Nanobody designs against ZapE

The target is the cell division protein ZapE from Pseudomonadota, or possibly one domain of it: MGNAGRWRWCDLPVPRAVGGIARLSFDELCVAARGAADYLALAQHFHTLFIDNIPRLRTDKRNEAVRFVTLIDALYEHKVKLVASADGEPDALYPAGDGAFEFERTVSRLMEMRAQHYLALPHLGRSD

The starting nanobody, numbered sequentially along its chain, is: QVQLQESGGGLVQAGGSLRLTCALSERTLSKYAVGWFRQPPGKEREFVASLNWRSGRTHYTDSVKGRFTISRDNAENTLYLQMNSLKTEDTAVYYCAARPLTEKAGEESYKYWGQGTQVTVSS

Folding the sequences together gives this model.
Amino acid sequence: MGNAGRWRWCDLPVPRAVGGIARLSFDELCVAARGAADYLALAQHFHTLFIDNIPRLRTDKRNEAVRFVTLIDALYEHKVKLVASADGEPDALYPAGDGAFEFERTVSRLMEMRAQHYLALPHLGRSD
Amino acid sequence: QVQLQESGGGLVQAGGSLRLTCALSERTLSKYAVGWFRQPPGKEREFVASLNWRSGRTHYTDSVKGRFTISRDNAENTLYLQMNSLKTEDTAVYYCAARPLTEKAGEESYKYWGQGTQVTVSS
Repeated sequence: MGNAGRWRWCDLPVPRAVGGIARLSFDELCVAARGAADYLALAQHFHTLFIDNIPRLRTDKRNEAVRFVTLIDALYEHKVKLVASADGEPDALYPAGDGAFEFERTVSRLMEMRAQHYLALPHLGRSD
Repeated sequence: QVQLQESGGGLVQAGGSLRLTCALSERTLSKYAVGWFRQPPGKEREFVASLNWRSGRTHYTDSVKGRFTISRDNAENTLYLQMNSLKTEDTAVYYCAARPLTEKAGEESYKYWGQGTQVTVSS
């Protein structure tokens, strides 16, 4: 089993990365204490991101939901291609609780990120 | 891309009711939130209510909660605002507007606007 190498970008470990593609779990991205700078660095560096094991978030998981919103905002704004495994469709991920109204934008961004027109957009990353 | 046209405004006595209608021309409304704004005489335009067309979820400004109901007809691409227990302070030009669901919910994200319909509530 090979991690292709451990990548570090703004103090966020990226244990699986190859050629502008990275793979992380929801736990690594949103349960761990990460911030907007980490997500911006991911979005600027990787054109495709795999996110494993996105759960349905109950109302007591507001911090994780806020981090997920912040992550998806960064990915969407940089036109990152997202491949995700999740416990449900986007609208089931955080349907109630503090910030659920604001989460509706994230649901809609996730829906658009699956569409062909989004997948055809060039990545808005940093130049090397 | 989205064309909107309001109707149903008019003169009504305080305590009365009106139903506003907004006809929408967009075929893929599930990408939008649609809502109602109003501009009272001499004041800035303000948010009244919105409906997420994909989910059906609604939001209201506090001053209209319990009195106004936003709803839709998917088959007719039509948004409604049922206004009950009208007060003189509800007097305004009412606008129907649409925003992409991928944008923040603030007024600045509403890109498509109708021309407005006058609602006048007399005492």

All structures and binding effects described here come from computation rather than measurement.

Problem: What does Leu101Ala/Thr102Val do in the nanobody's CDR3?

Solution: It is predicted to boost binding and becomes the parent sequence. Residue 101 only grazes the target either way. Val102 loses threonine's packing against target Tyr76 and Glu112 but keeps it against Ser108 and Arg109, along with a backbone hydrogen bond to Arg109. In CDR2, Arg54 gains a salt bridge and Ser55 a hydrogen bond to target Glu104, so the benefit may be indirect.

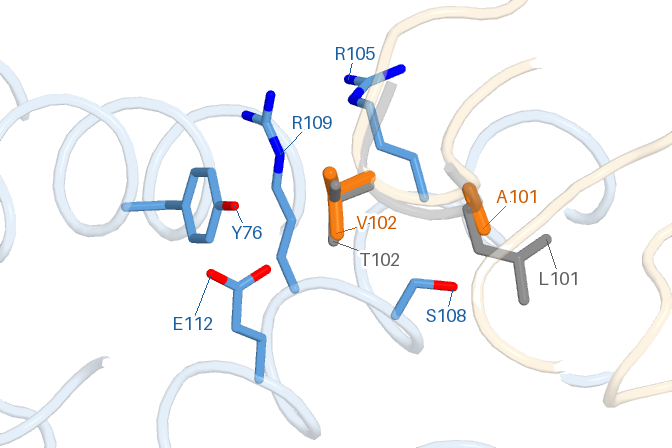
Thr102Val/Leu101Ala, with old side chains gray, new ones orange, and target Tyr76, Ser108, Arg109 and Glu112 blue. These views use one predicted model apiece and draw its polar contacts as dashes; the discussion ignores those that don't recur across predictions.

Problem: How does Arg54Asn/Ala101Met fare?

Solution: It is predicted to diminish binding greatly, leaving no reliable complex. Arg54 forms salt bridges with target Asp91 and Glu104. Short asparagine may offer neither that reach nor a nonpolar substitute, and methionine may crowd position 101.

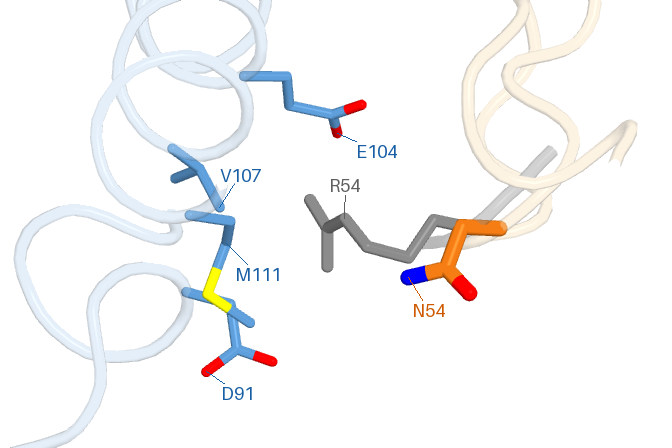
Arg54Asn with target Asp91, Glu104, Val107 and Met111.

Problem: What follows from Ser55Asp/Arg99Pro?

Solution: Predicted binding diminishes sharply, and the nanobody's placement becomes uncertain. Aspartate puts a negative charge where Ser55 hydrogen-bonds to acidic target Glu104, suggesting repulsion. Arg99 merely brushes target Phe101, but proline could reshape CDR3.

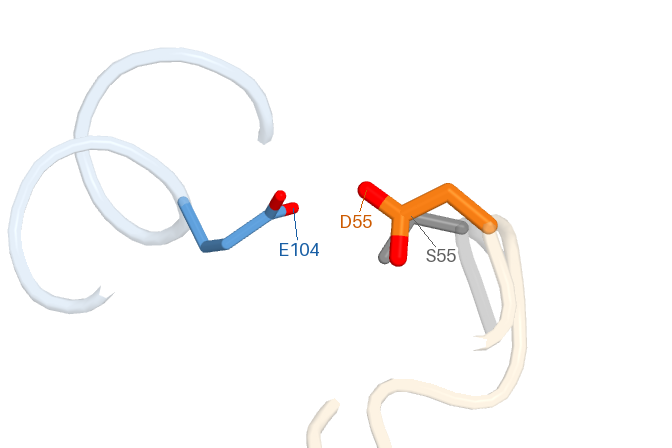
Ser55Asp overlaid on the parent's pose, beside target Glu104.

Problem: What about Ser55Arg/Lys104Pro?

Solution: This design is predicted to diminish binding severely, with no dependable pose. Arginine complements target Glu104 in charge but may be too large for serine's place. Proline removes the long Lys104 side chain that lies against target Arg105.

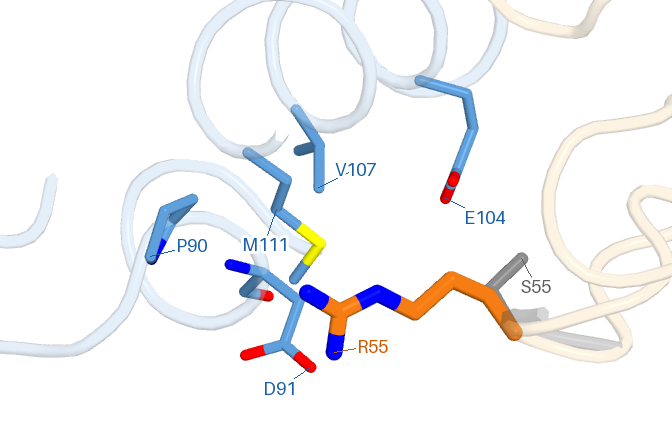
Ser55Arg overlaid on the parent's pose, near target Asp91, Glu104 and Met111.

Problem: How does CDR2 respond to Ser50Thr/Ser55Thr/Arg57Ser?

Solution: Predicted binding diminishes greatly, and no clear arrangement emerges. Arg57 hydrogen-bonds to the backbone of target Pro95 and forms a salt bridge with Glu104; serine is probably too short to reach either. The threonines add branching at Ser55, which bonds to Glu104, and at the peripheral Ser50.

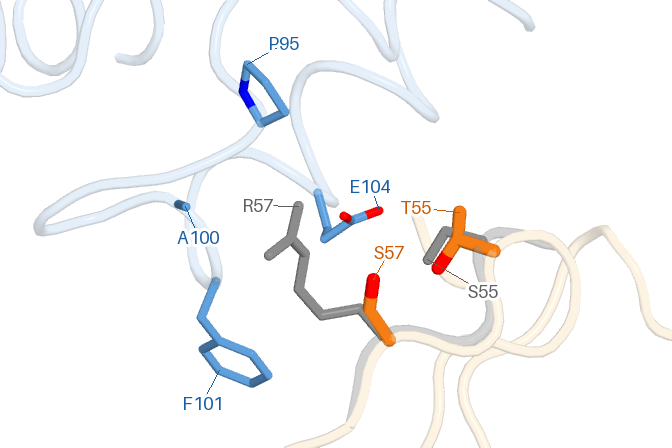
Arg57Ser/Ser55Thr overlaid on the parent's pose, with target Pro95, Phe101 and Glu104.

Problem: What is the effect of Asn52His/Arg57His?

Solution: The pair is predicted to boost binding and is carried forward. Asn52 only skims the target, whereas His52 packs against target Phe101 and Glu104. His57 gives up arginine's salt bridge but hydrogen-bonds to the backbone of target Pro95 and Ala100 and rests on Ala100 and Phe101. Rings that both pack and bond seem to suit this partly nonpolar patch. In CDR3, Lys104 gains a salt bridge with target Glu77, while Ala105 loses its packing on Phe101.

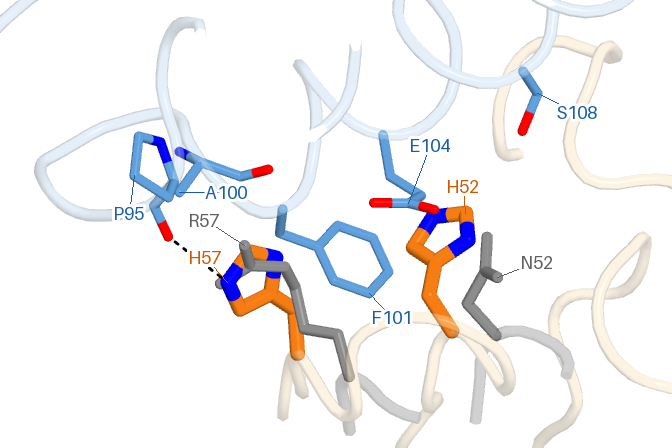
Arg57His/Asn52His with target Pro95, Ala100, Phe101 and Glu104.

Problem: What comes of Thr58Lys/Glu103Asp/Lys104Tyr?

Solution: It is predicted to diminish binding, so the parent sequence stays. Tyr104 trades the salt bridge for hydrogen bonds to target Asp73 and Glu77, still packing on Arg105, and residue 103 remains marginal. Lys58 loses threonine's faint touch on target Phe101, and neighboring His57 shifts from Pro95 and Phe101 toward Glu104. That disturbance may outweigh the new bonds.

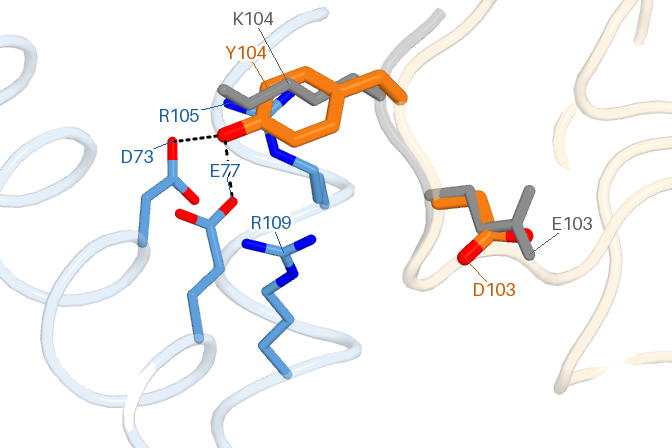
Lys104Tyr/Glu103Asp with target Asp73, Glu77, Arg105 and Arg109.

Problem: How does His52Asn/Thr58Ile compare?

Solution: Predicted binding diminishes steeply, without a trustworthy complex. The ring that packs on target Phe101 and Glu104 is gone. Asparagine served earlier alongside Arg57, so His57 may depend on His52, or isoleucine may disturb CDR2.

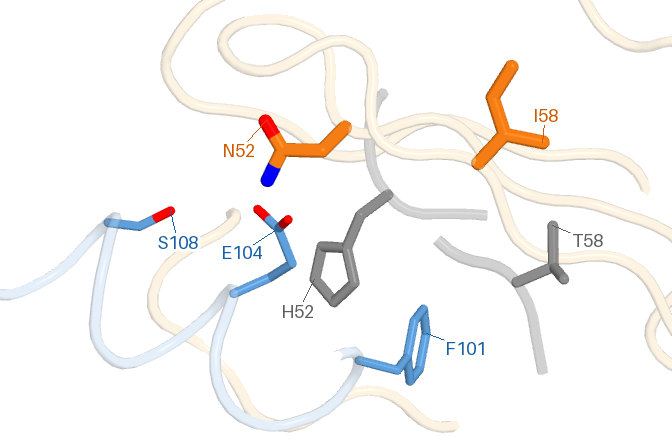
His52Asn/Thr58Ile with target Phe101, Glu104 and Ser108.

Problem: What happens with Ser55Lys/His57Tyr?

Solution: It is predicted to diminish binding greatly, and the pose is unresolved. Tyrosine may be too long to reproduce histidine's bonds to the backbone of target Pro95 and Ala100. Lysine may overfill serine's place beside target Glu104.

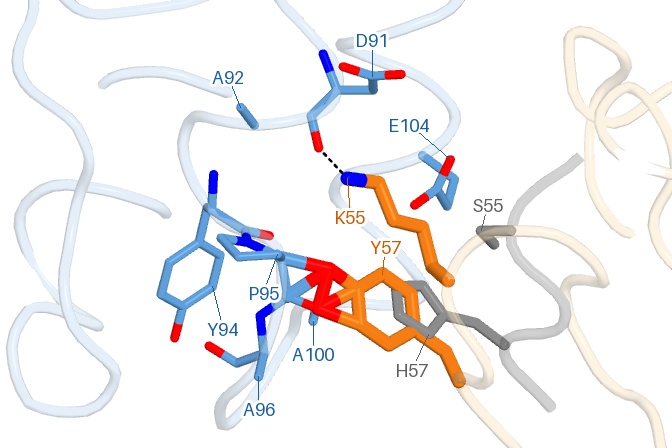
His57Tyr/Ser55Lys with target Asp91, Pro95, Ala100 and Glu104.

Problem: What does Arg99Gln/Lys104Gln change?

Solution: Predicted binding diminishes heavily, with no convincing placement. Glutamine cannot form the Lys104 salt bridge and may not reach target Glu77 to hydrogen-bond instead. Arg99 hardly meets the target, so contacts do not explain any part it plays.

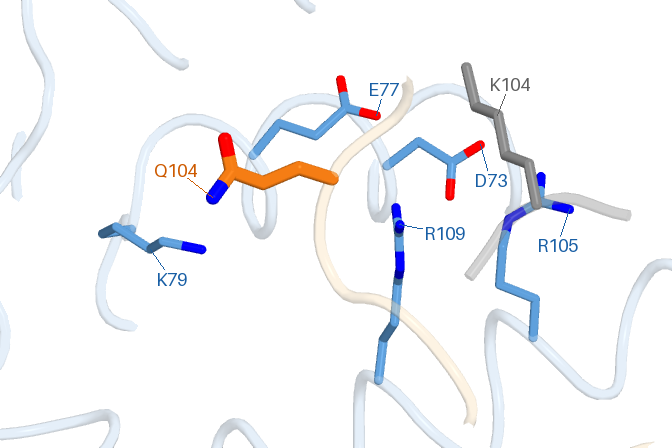
Lys104Gln overlaid on the parent's pose, with target Asp73, Glu77 and Arg105.

Problem: How does Arg54Met/Glu103Asp/Lys104Tyr perform?

Solution: It is predicted to boost binding and becomes the parent sequence. Met54 exchanges salt bridges with target Asp91 and Glu104 for nonpolar packing on Met111. Tyr104 again bonds to target Asp73 and Glu77, while Asp103 just grazes Arg105. His52 leaves target Phe101, packs on Val107 and hydrogen-bonds to Ser108 and the Glu104 backbone. Ser55 loses its bond to Glu104, and His57 its packing on Ala100. The same CDR3 edits fared worse with Thr58Lys, which suggests that Met54, keeping Thr58, or both make the difference.

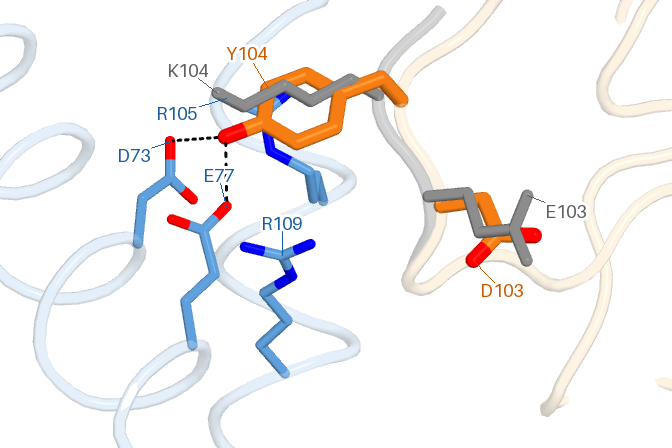
Lys104Tyr/Glu103Asp beside target Asp73, Glu77, Arg105 and Arg109.

Problem: What results from Ser50Arg/Tyr104Trp?

Solution: This design is predicted to diminish binding sharply and has no settled pose. Tryptophan remains aromatic but lacks the hydroxyl suited to target Asp73 and Glu77. Arginine may crowd the spot where Ser50 lightly meets target Phe101.

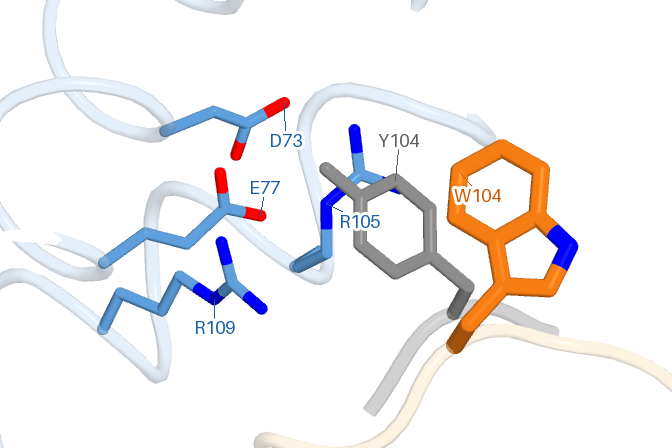
Tyr104Trp overlaid on the parent's pose, with target Asp73, Glu77 and Arg105.

Problem: What about His52Ala/Val102Trp?

Solution: Predicted binding diminishes greatly, and no reliable complex forms. Alanine cannot match histidine's bonds to target Glu104 and Ser108. Tryptophan probably overfills the space Val102 now occupies against target Tyr76, Ser108 and Arg109.

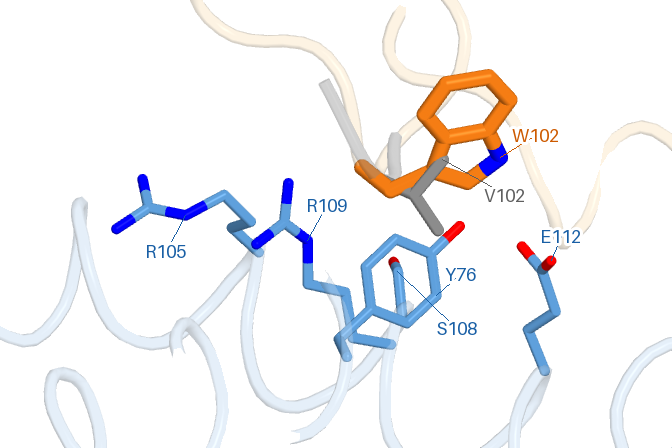
Val102Trp overlaid on the parent's pose, with target Tyr76, Ser108 and Arg109.

Problem: How does His52Lys/Tyr104Gly fare?

Solution: It is predicted to diminish binding severely, leaving the placement in doubt. Flexible lysine is unlikely to mimic a ring seated on target Glu104 and Val107. Glycine removes the side chain linking CDR3 to target Asp73, Glu77 and Arg105.

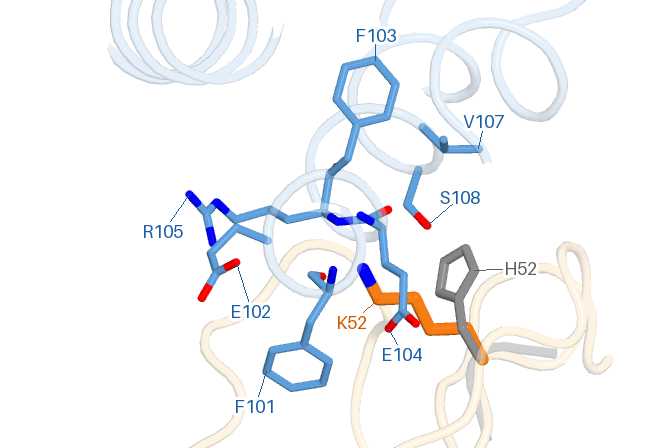
His52Lys overlaid on the parent's pose, with target Glu104, Val107 and Ser108.

Problem: What follows from Met54Lys/Val102Trp?

Solution: Predicted binding diminishes steeply, with no clear pose. Lysine brings charge to a nonpolar contact with target Met111, although arginine was workable here. Crowding by Trp102 near target Tyr76 and Arg109 may therefore matter more.

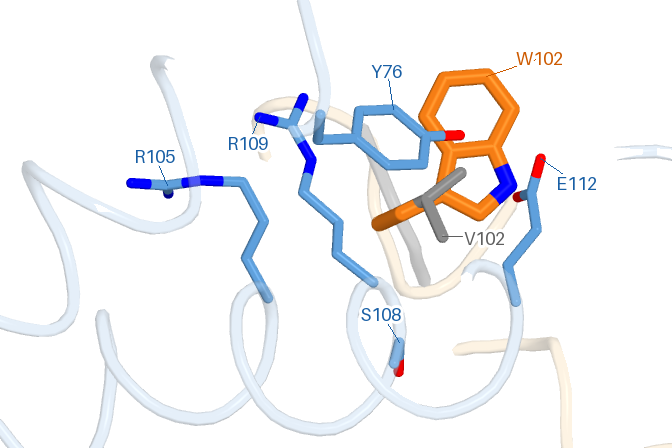
Val102Trp superimposed on the parent's pose, beside target Tyr76, Ser108 and Arg109.

Problem: What does Ala101Tyr/Tyr104Gln do?

Solution: The pair is predicted to diminish binding greatly and yields no dependable complex. Tyrosine adds bulk where alanine skims target Arg105 and Ser108. Glutamine at 104 likely lacks the reach to bridge target Asp73 and Glu77.

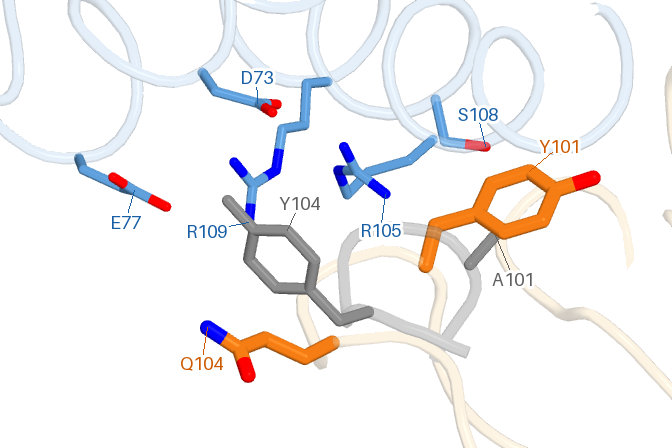
Tyr104Gln/Ala101Tyr overlaid on the parent's pose, with target Asp73, Glu77, Arg105 and Ser108.

Problem: What is the effect of His52Ser/Ala101Leu/Tyr104Pro?

Solution: Predicted binding diminishes heavily, and the pose is uncertain. Leu101 was accommodated in the starting nanobody, so the likelier cause is losing the rings of His52, against target Glu104 and Val107, and Tyr104, against target Arg105, together with their hydrogen bonds.

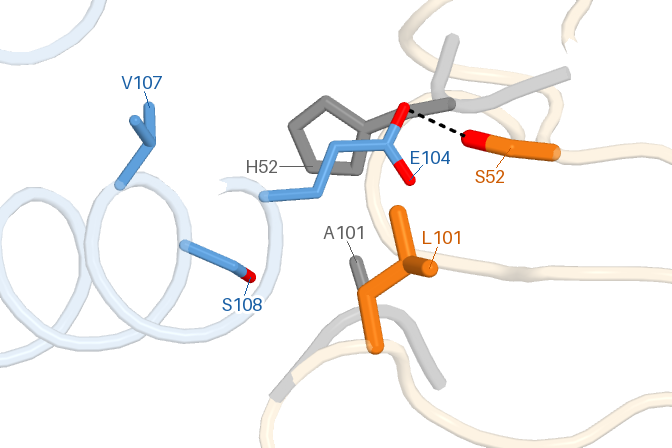
His52Ser/Ala101Leu with target Glu104, Val107 and Ser108.

Problem: How does His52Asp/Asp103Ser compare?

Solution: It is predicted to diminish binding sharply, without a credible pose. Asp103 scarcely reaches target Arg105, so suspicion falls on Asp52, which replaces a well-bonded ring with a negative charge beside target Glu104.

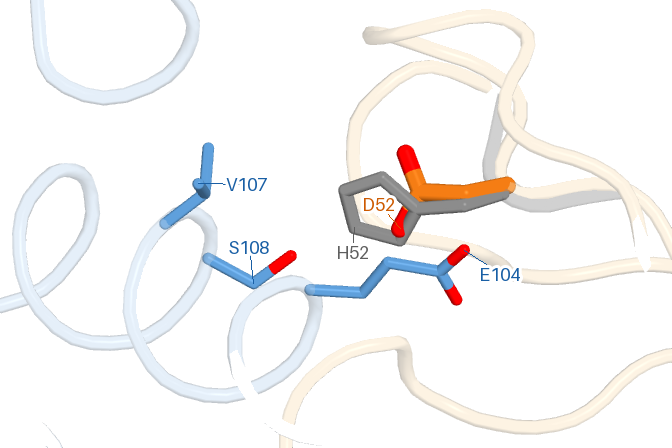
His52Asp overlaid on the parent's pose, with target Glu104, Val107 and Ser108.

The best design carries Asn52His/Arg54Met/Arg57His/Leu101Ala/Thr102Val/Glu103Asp/Lys104Tyr. It is predicted to bind far better than the start, with moderate confidence in its interface: QVQLQESGGGLVQAGGSLRLTCALSERTLSKYAVGWFRQPPGKEREFVASLHWMSGHTHYTDSVKGRFTISRDNAENTLYLQMNSLKTEDTAVYYCAARPAVDYAGEESYKYWGQGTQVTVSS

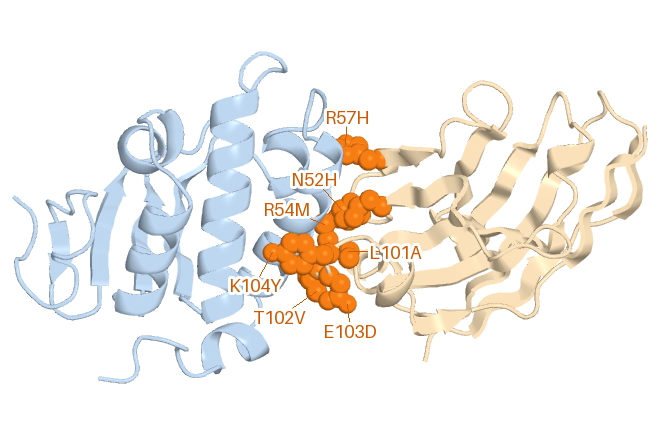
The final complex, with the target pale blue, the nanobody pale orange and the changed side chains as orange spheres.

The predictions favor a CDR2 that combines packing with hydrogen bonds around target Glu104. His52 bonds to that residue's backbone and to Ser108, His57 bonds to the Pro95 backbone, and the unchanged His59 bonds to Glu104 while resting on Phe101. Nonpolar Met54 meets target Met111. In CDR3, they favor compact Val102 against target Tyr76, Ser108 and Arg109, small Ala105 on target Phe101, and Tyr104, whose ring lies on target Arg105 while its hydroxyl reaches Asp73 and Glu77.

The predictions disfavor designs that replace His52, put acids near target Glu104, enlarge nanobody positions 50, 55, 101 or 102, introduce proline into CDR3, or lose the long hydrogen-bond donor at nanobody position 104. Because every edit is tested alongside others, these preferences for individual positions remain inferences.